Substitutions in a nanobody designed against a LURP-one-related protein

The target was a LURP-one-related family protein from Peptoniphilaceae, possibly a single domain of it. The modelled site lay mainly on strands and loops, where acidic side chains sat beside a hydrophobic patch. The binder was a 120-residue nanobody, numbered sequentially rather than by an antibody scheme. All structures and binding outcomes were computed, and none was measured experimentally.

Target sequence: MKKYYFKEKFFKITDKYPILDENGKEVFFFDQDFKFVGYEAKLKDMDGNILFNISKKILSFLQTYYVDFCDGSRMEINQKLSFLKRKVDAFYDGKELNLKGSFMDHDFEVYYKNNLIADMNKKFFAFSDQYELTVYDENFTLVLIALCLCINEMKNRDDAAAAGSTN

Starting nanobody: QVQLVESGGALVQPGGSLRLSCAASGRLLSLFSTRWYRQAPGKEREWVAYISKDGGQILYEDSVKGRFTISRDDARNTVYLQMNSLKPEDTAVYYCAATDHEDYKRRYYWGQGTQVTVSS

The two are predicted to dock like this:
Amino acid sequence: MKKYYFKEKFFKITDKYPILDENGKEVFFFDQDFKFVGYEAKLKDMDGNILFNISKKILSFLQTYYVDFCDGSRMEINQKLSFLKRKVDAFYDGKELNLKGSFMDHDFEVYYKNNLIADMNKKFFAFSDQYELTVYDENFTLVLIALCLCINEMKNRDDAAAAGSTN
Amino acid sequence: QVQLVESGGALVQPGGSLRLSCAASGRLLSLFSTRWYRQAPGKEREWVAYISKDGGQILYEDSVKGRFTISRDDARNTVYLQMNSLKPEDTAVYYCAATDHEDYKRRYYWGQGTQVTVSS
């Protein structure tokens, strides 16, 4: 089991930031490209090697993100509408990941084949709030980090669209 | 709605054992996943153990692996935490929580907690 930390202020307002381990050490670096249209980002290790790339499907009512991992595998994250509520589906290399909870609040669980593989929740510290990703199945570490990053972008875009949203 | 009541917290010496109980009423615990949490003074509540609603998956926080055992007795509608080889750093208020995902939202149903103190 491993834990990773995302500072809340970075999630809301920056396009480049580190991801921390449980000792506060920087272990990954998120790097979003500036674009007038669309969305592209990458995760790097601390040596600067690209671990995965994120891109967003353009010209769609519901959001879709693609993650291309350095090993050639791919994940697709889809925003869905079910009973007038937004949902998130995720498919990694043909495997369905089941998300349960309030992903708009960064408060959710991730399941694979009915097994809990990750838990995301907010932690309150005296100096700054952080989101904690607990990874129970370490074979999914990069997949789970990518999922959290895509959900954060999905939330930021929904928040930006709130005044003009449709049902 | 499920109501949870923890019991079994006590003062024990280092190396001692306790069994905590989380008795549920109103609904069956087999409809929920159940977790134990603990909160030491001046610290955030931290996860300790997990049992899935079907009982097929059990997980522990690394610092308690091999010392603590979560279990469930469906006939008594009760989840247990057997704590062995207790250390002073295990001193905390222990909470059980039942979790569901109704209304597209993670919901926690918390007990009121039971105090465990490990001190010589």

In the starting model, binder R35 and R106 faced the target's acidic cluster of D107, E109 and D119. Binder W47, Y50, Q57 and L59 covered the patch around target L116 and Y136.

(1) The first variant carried Y104I in CDR3, replacing a tyrosine that rested against target K85 and K87. Predicted binding was sharply reduced, and the starting design remained the running best. No reliable complex was obtained, so the cause was uncertain, although the β-branched isoleucine may have restricted the loop's backbone.

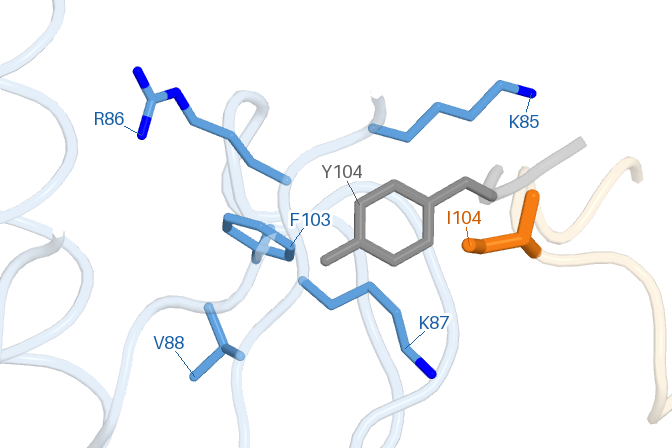
Y104I overlaid on the earlier pose near target K85, R86 and K87, with the old side chain gray, the new one orange and target residues blue. Here and below, any dashes link polar atoms that lie close in one sampled model; the description keeps to bonds found in a majority of the models.

(2) L59V in CDR2 was combined with Y104P and R106Y in CDR3. L59 had contacted target L116 and Y136, Y104 had met the two lysines, and R106 had formed salt bridges across the acidic cluster. The variant underperformed badly in silico and was dropped. It could not be placed with confidence. Losing the arginine's charge was a plausible cause, inseparable here from the shorter valine and rigid proline.

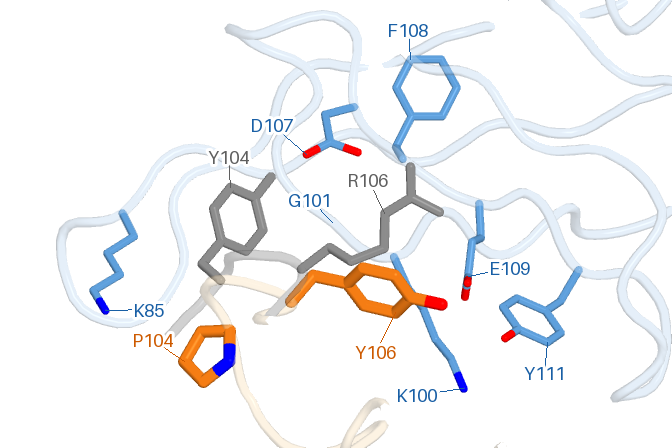
R106Y and Y104P overlaid on the earlier pose near target K85, D107, F108 and E109.

(3) R35Y, L59I and D103A came together. R35, in CDR1, had paired with target E109 and D119, L59 had covered the hydrophobic patch, and D103, in CDR3, had grazed target K85. Predicted binding was greatly reduced, and none of the three was kept. The binding geometry was unresolved. Removal of the salt bridges may have contributed, but no substitution was isolated.

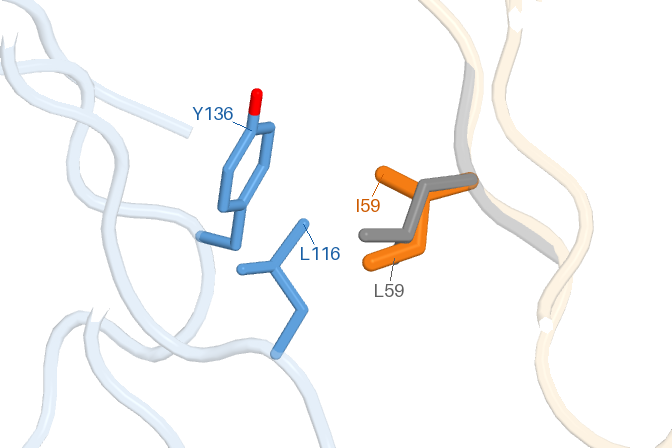
L59I superimposed on the earlier pose beside target L116 and Y136.

(4) K105Y and R106N altered adjacent CDR3 residues. K105 had lightly touched target G101 and S102, while R106 had supplemented its salt bridges with a hydrogen bond to the target M120 backbone. This pair fell far below the starting design in silico and was discarded. No dependable pose emerged, perhaps because two positive charges were removed near an acidic surface.

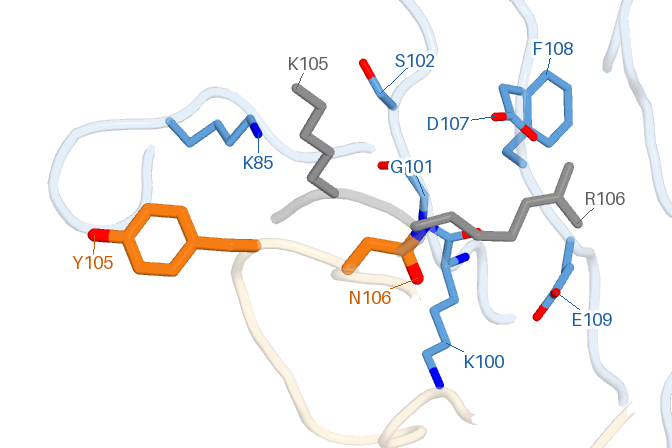
R106N and K105Y with target G101, S102, D107 and E109.

(5) H101F replaced a CDR3 histidine that lay against target K100 and hydrogen-bonded to E109. Predicted binding was greatly improved, making this variant the running best. The phenylalanine packed against target K100, G101 and E109. Binder Y104 gained a backbone-to-backbone hydrogen bond with target S102, while R106 lost its packing on target F108. The nonpolar ring probably suited the surface formed by the glycine and the aliphatic parts of the two charged side chains.

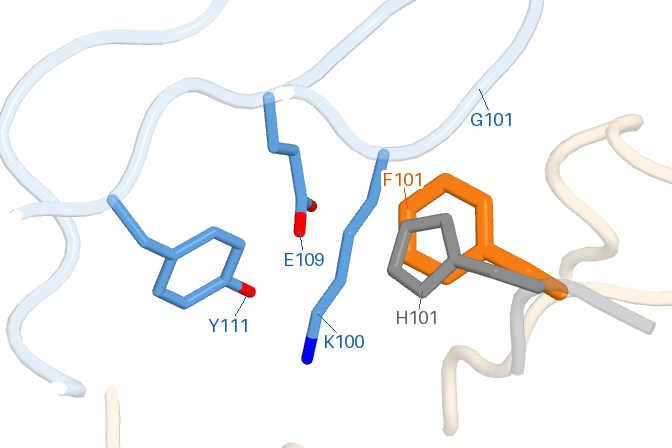
H101F with target K100, G101, E109 and Y111.

(6) K105N changed a CDR3 lysine that now made only a glancing contact with target D105. The result was a large reduction in predicted binding, so the lysine stayed. The variant had no reliable pose, which so small a contact did not explain. Charge attraction or loop conformation may have been involved.

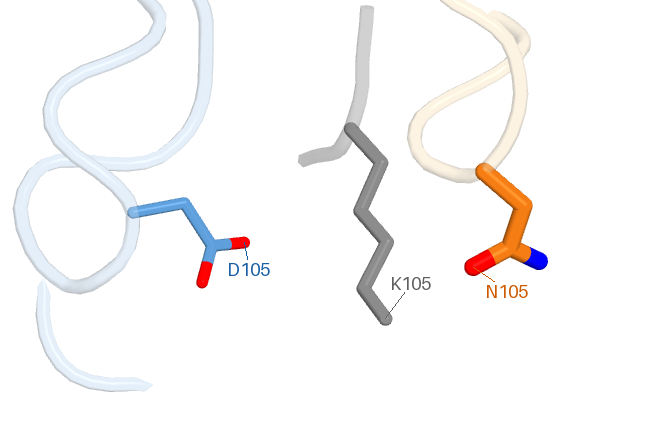
K105N overlaid on the earlier pose beside target D105.

(7) R35G removed the CDR1 side chain that bridged to target E109 and D119. It strongly underperformed the running best in silico and was not retained. Glycine made no stable target contact, although binder R106 gained a hydrogen bond to the target F108 backbone. That bond apparently could not replace a long, positive side chain reaching into the acidic cluster.

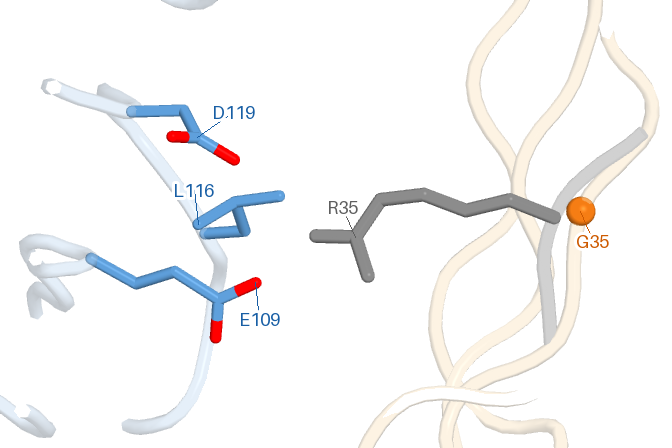
R35G with target E109, L116 and D119.

(8) L28P in CDR1 and I58T in CDR2 replaced residues with no persistent target contact. The variant outperformed the running best in silico, and both substitutions were carried forward. Neither new residue engaged the target steadily, so contacts did not explain the gain, and neither could be credited alone.

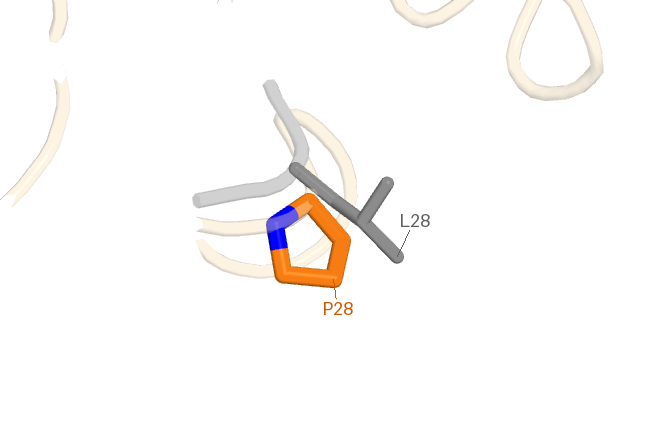
L28P, with no target residue close enough to be drawn.

(9) T99V exchanged a CDR3 threonine that brushed target E109 for a nonpolar residue of similar shape. Predicted binding was essentially unchanged, and threonine was kept. Valine made no lasting target contact, and binder R35 lost its salt bridge to target D119. This suggested that the bridge was dispensable while R35 still paired with E109.

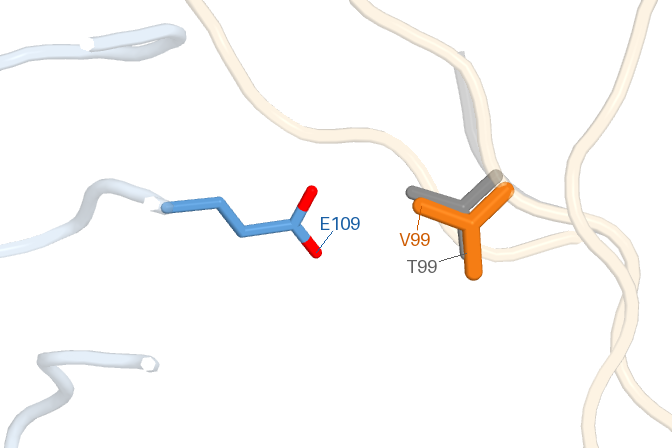
T99V beside target E109.

(10) S33T added a methyl group to a CDR1 residue that had no regular contact with the target. The variant performed about as well in silico as the running best, which stayed in place. Threonine just reached target Y111, probably too lightly to matter.

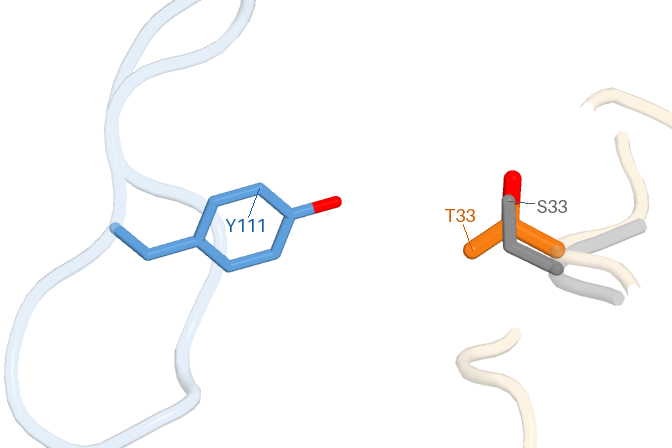
S33T beside target Y111.

(11) F101D put aspartate in place of the CDR3 ring lying on target K100, G101 and E109. Predicted binding dropped steeply, and phenylalanine was retained. No confident model of the complex resulted. The short carboxylate presumably gave up the ring's packing while bringing negative charge near target E109.

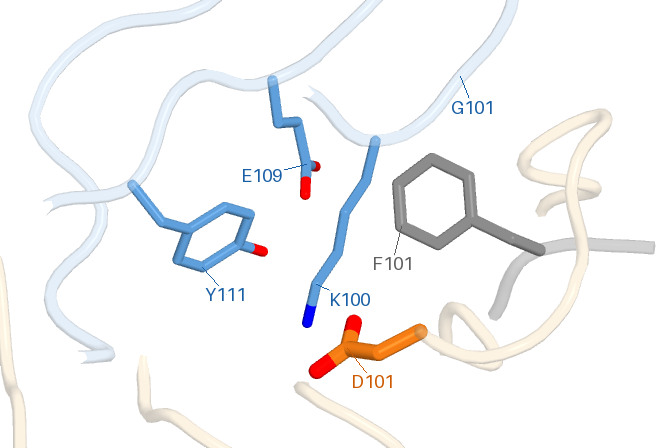
F101D superimposed on the earlier pose near target K100, G101, E109 and Y111.

(12) K53D and G56R in CDR2 accompanied Y104G in CDR3. Neither CDR2 residue had held a steady target contact, whereas Y104 had packed against target K85 and K87 and bonded through its backbone to S102. Predicted binding was improved, and all three entered the running best. D53 and R56 still made no steady contact, and G104 kept the backbone bond without the lysine packing. Glycine may have allowed a loop shape that isoleucine and proline hindered, although its contribution was not separated from the CDR2 changes.

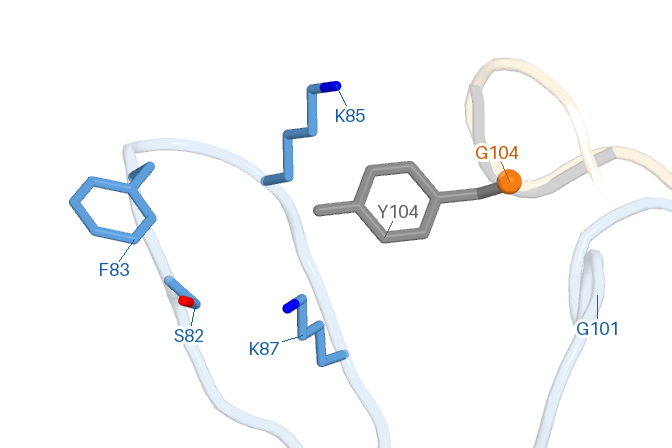
Y104G with target S82, F83, K85, K87 and G101.

(13) R106M replaced the CDR3 arginine that paired with target D107, E109 and D119 and bonded to the M120 backbone. In silico, the variant underperformed by a wide margin and was set aside. Methionine packed against target G101, F108 and E109. Binder D103 and Y108 gained hydrogen bonds to target K85 and D107, respectively, but G104 lost its bond to target S102. A neutral side chain, even a long one, seemed unable to satisfy the acidic cluster.

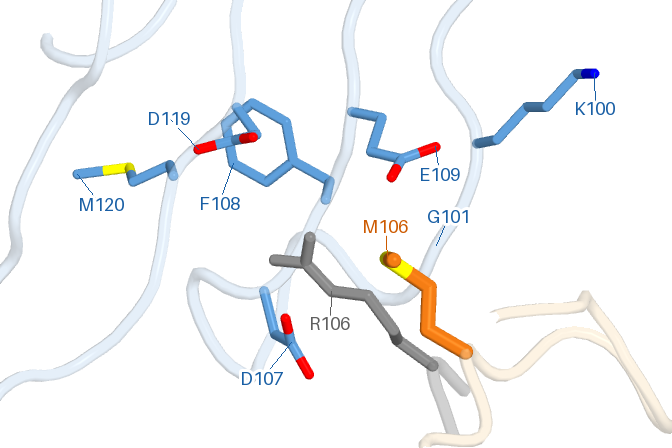
R106M with target D107, F108, E109, D119 and M120.

(14) L59A shortened the CDR2 leucine that spanned target L116 and Y136. Predicted binding was markedly reduced, leaving the running best as it was. Alanine still touched Y136 but no longer reached L116, which implied that the patch needed a larger hydrophobic side chain.

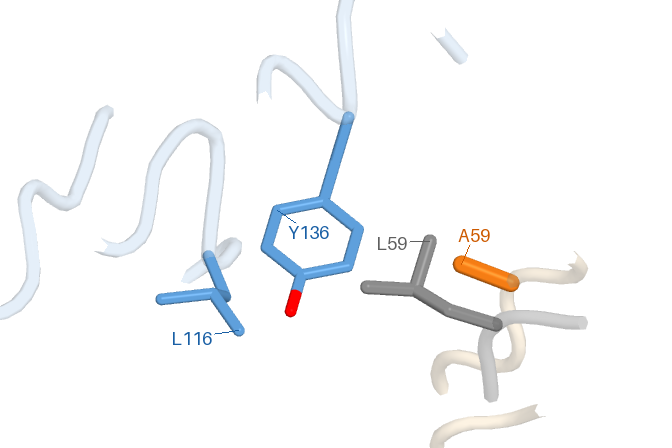
L59A with target L116 and Y136.

(15) R35H, Q57S and F101R changed one residue in each CDR. R35 had paired with target E109 and D119, Q57 had contacted target N115 and L116 and bonded to the latter's backbone, and F101 had covered target K100, G101 and E109. The variant was far weaker in silico and was not adopted. Its pose was uncertain. Lost salt bridges, a shorter reach at position 57 and a charge in place of the ring could each have contributed.

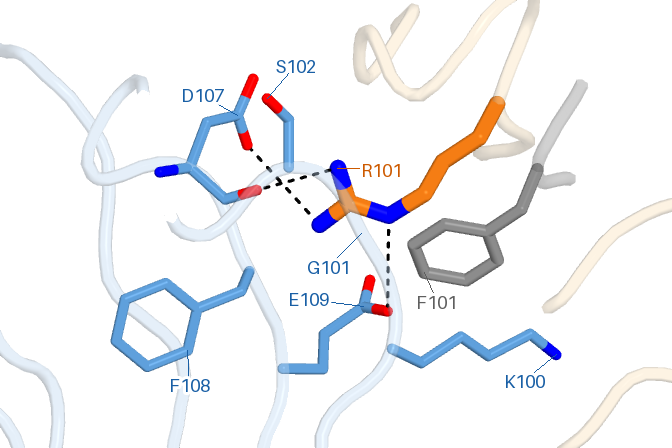
F101R overlaid on the earlier pose near target K100, G101, D107 and E109.

The best design overall was variant 12, which carried L28P, K53D, G56R, I58T, H101F and Y104G. It far outperformed the starting nanobody in silico, and its interface was predicted with confidence.

Final nanobody: QVQLVESGGALVQPGGSLRLSCAASGRPLSLFSTRWYRQAPGKEREWVAYISDDGRQTLYEDSVKGRFTISRDDARNTVYLQMNSLKPEDTAVYYCAATDFEDGKRRYYWGQGTQVTVSS

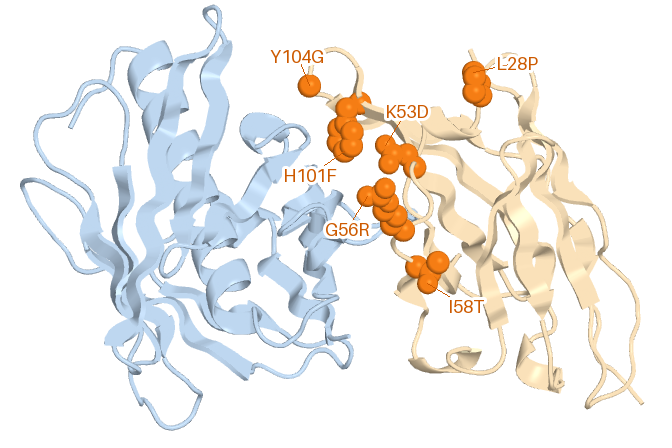
The final complex, with the target pale blue, the binder pale orange and side chains that differ from the start shown as orange spheres.

The predictions favored arginine at binder positions 35 and 106, facing the target's acidic cluster, and phenylalanine at 101, lying over target K100, G101 and E109. They also favored leucine at 59 on target L116 and Y136. W47, Y50 and Q57 completed that patch, though none was varied alone. At 104, glycine sufficed for the backbone bond to target S102, while conservative changes at 33 and 99 brought no benefit. The predictions argued against removing either arginine, shrinking L59 to alanine, or introducing aspartate at 101, isoleucine at 104 or asparagine at 105.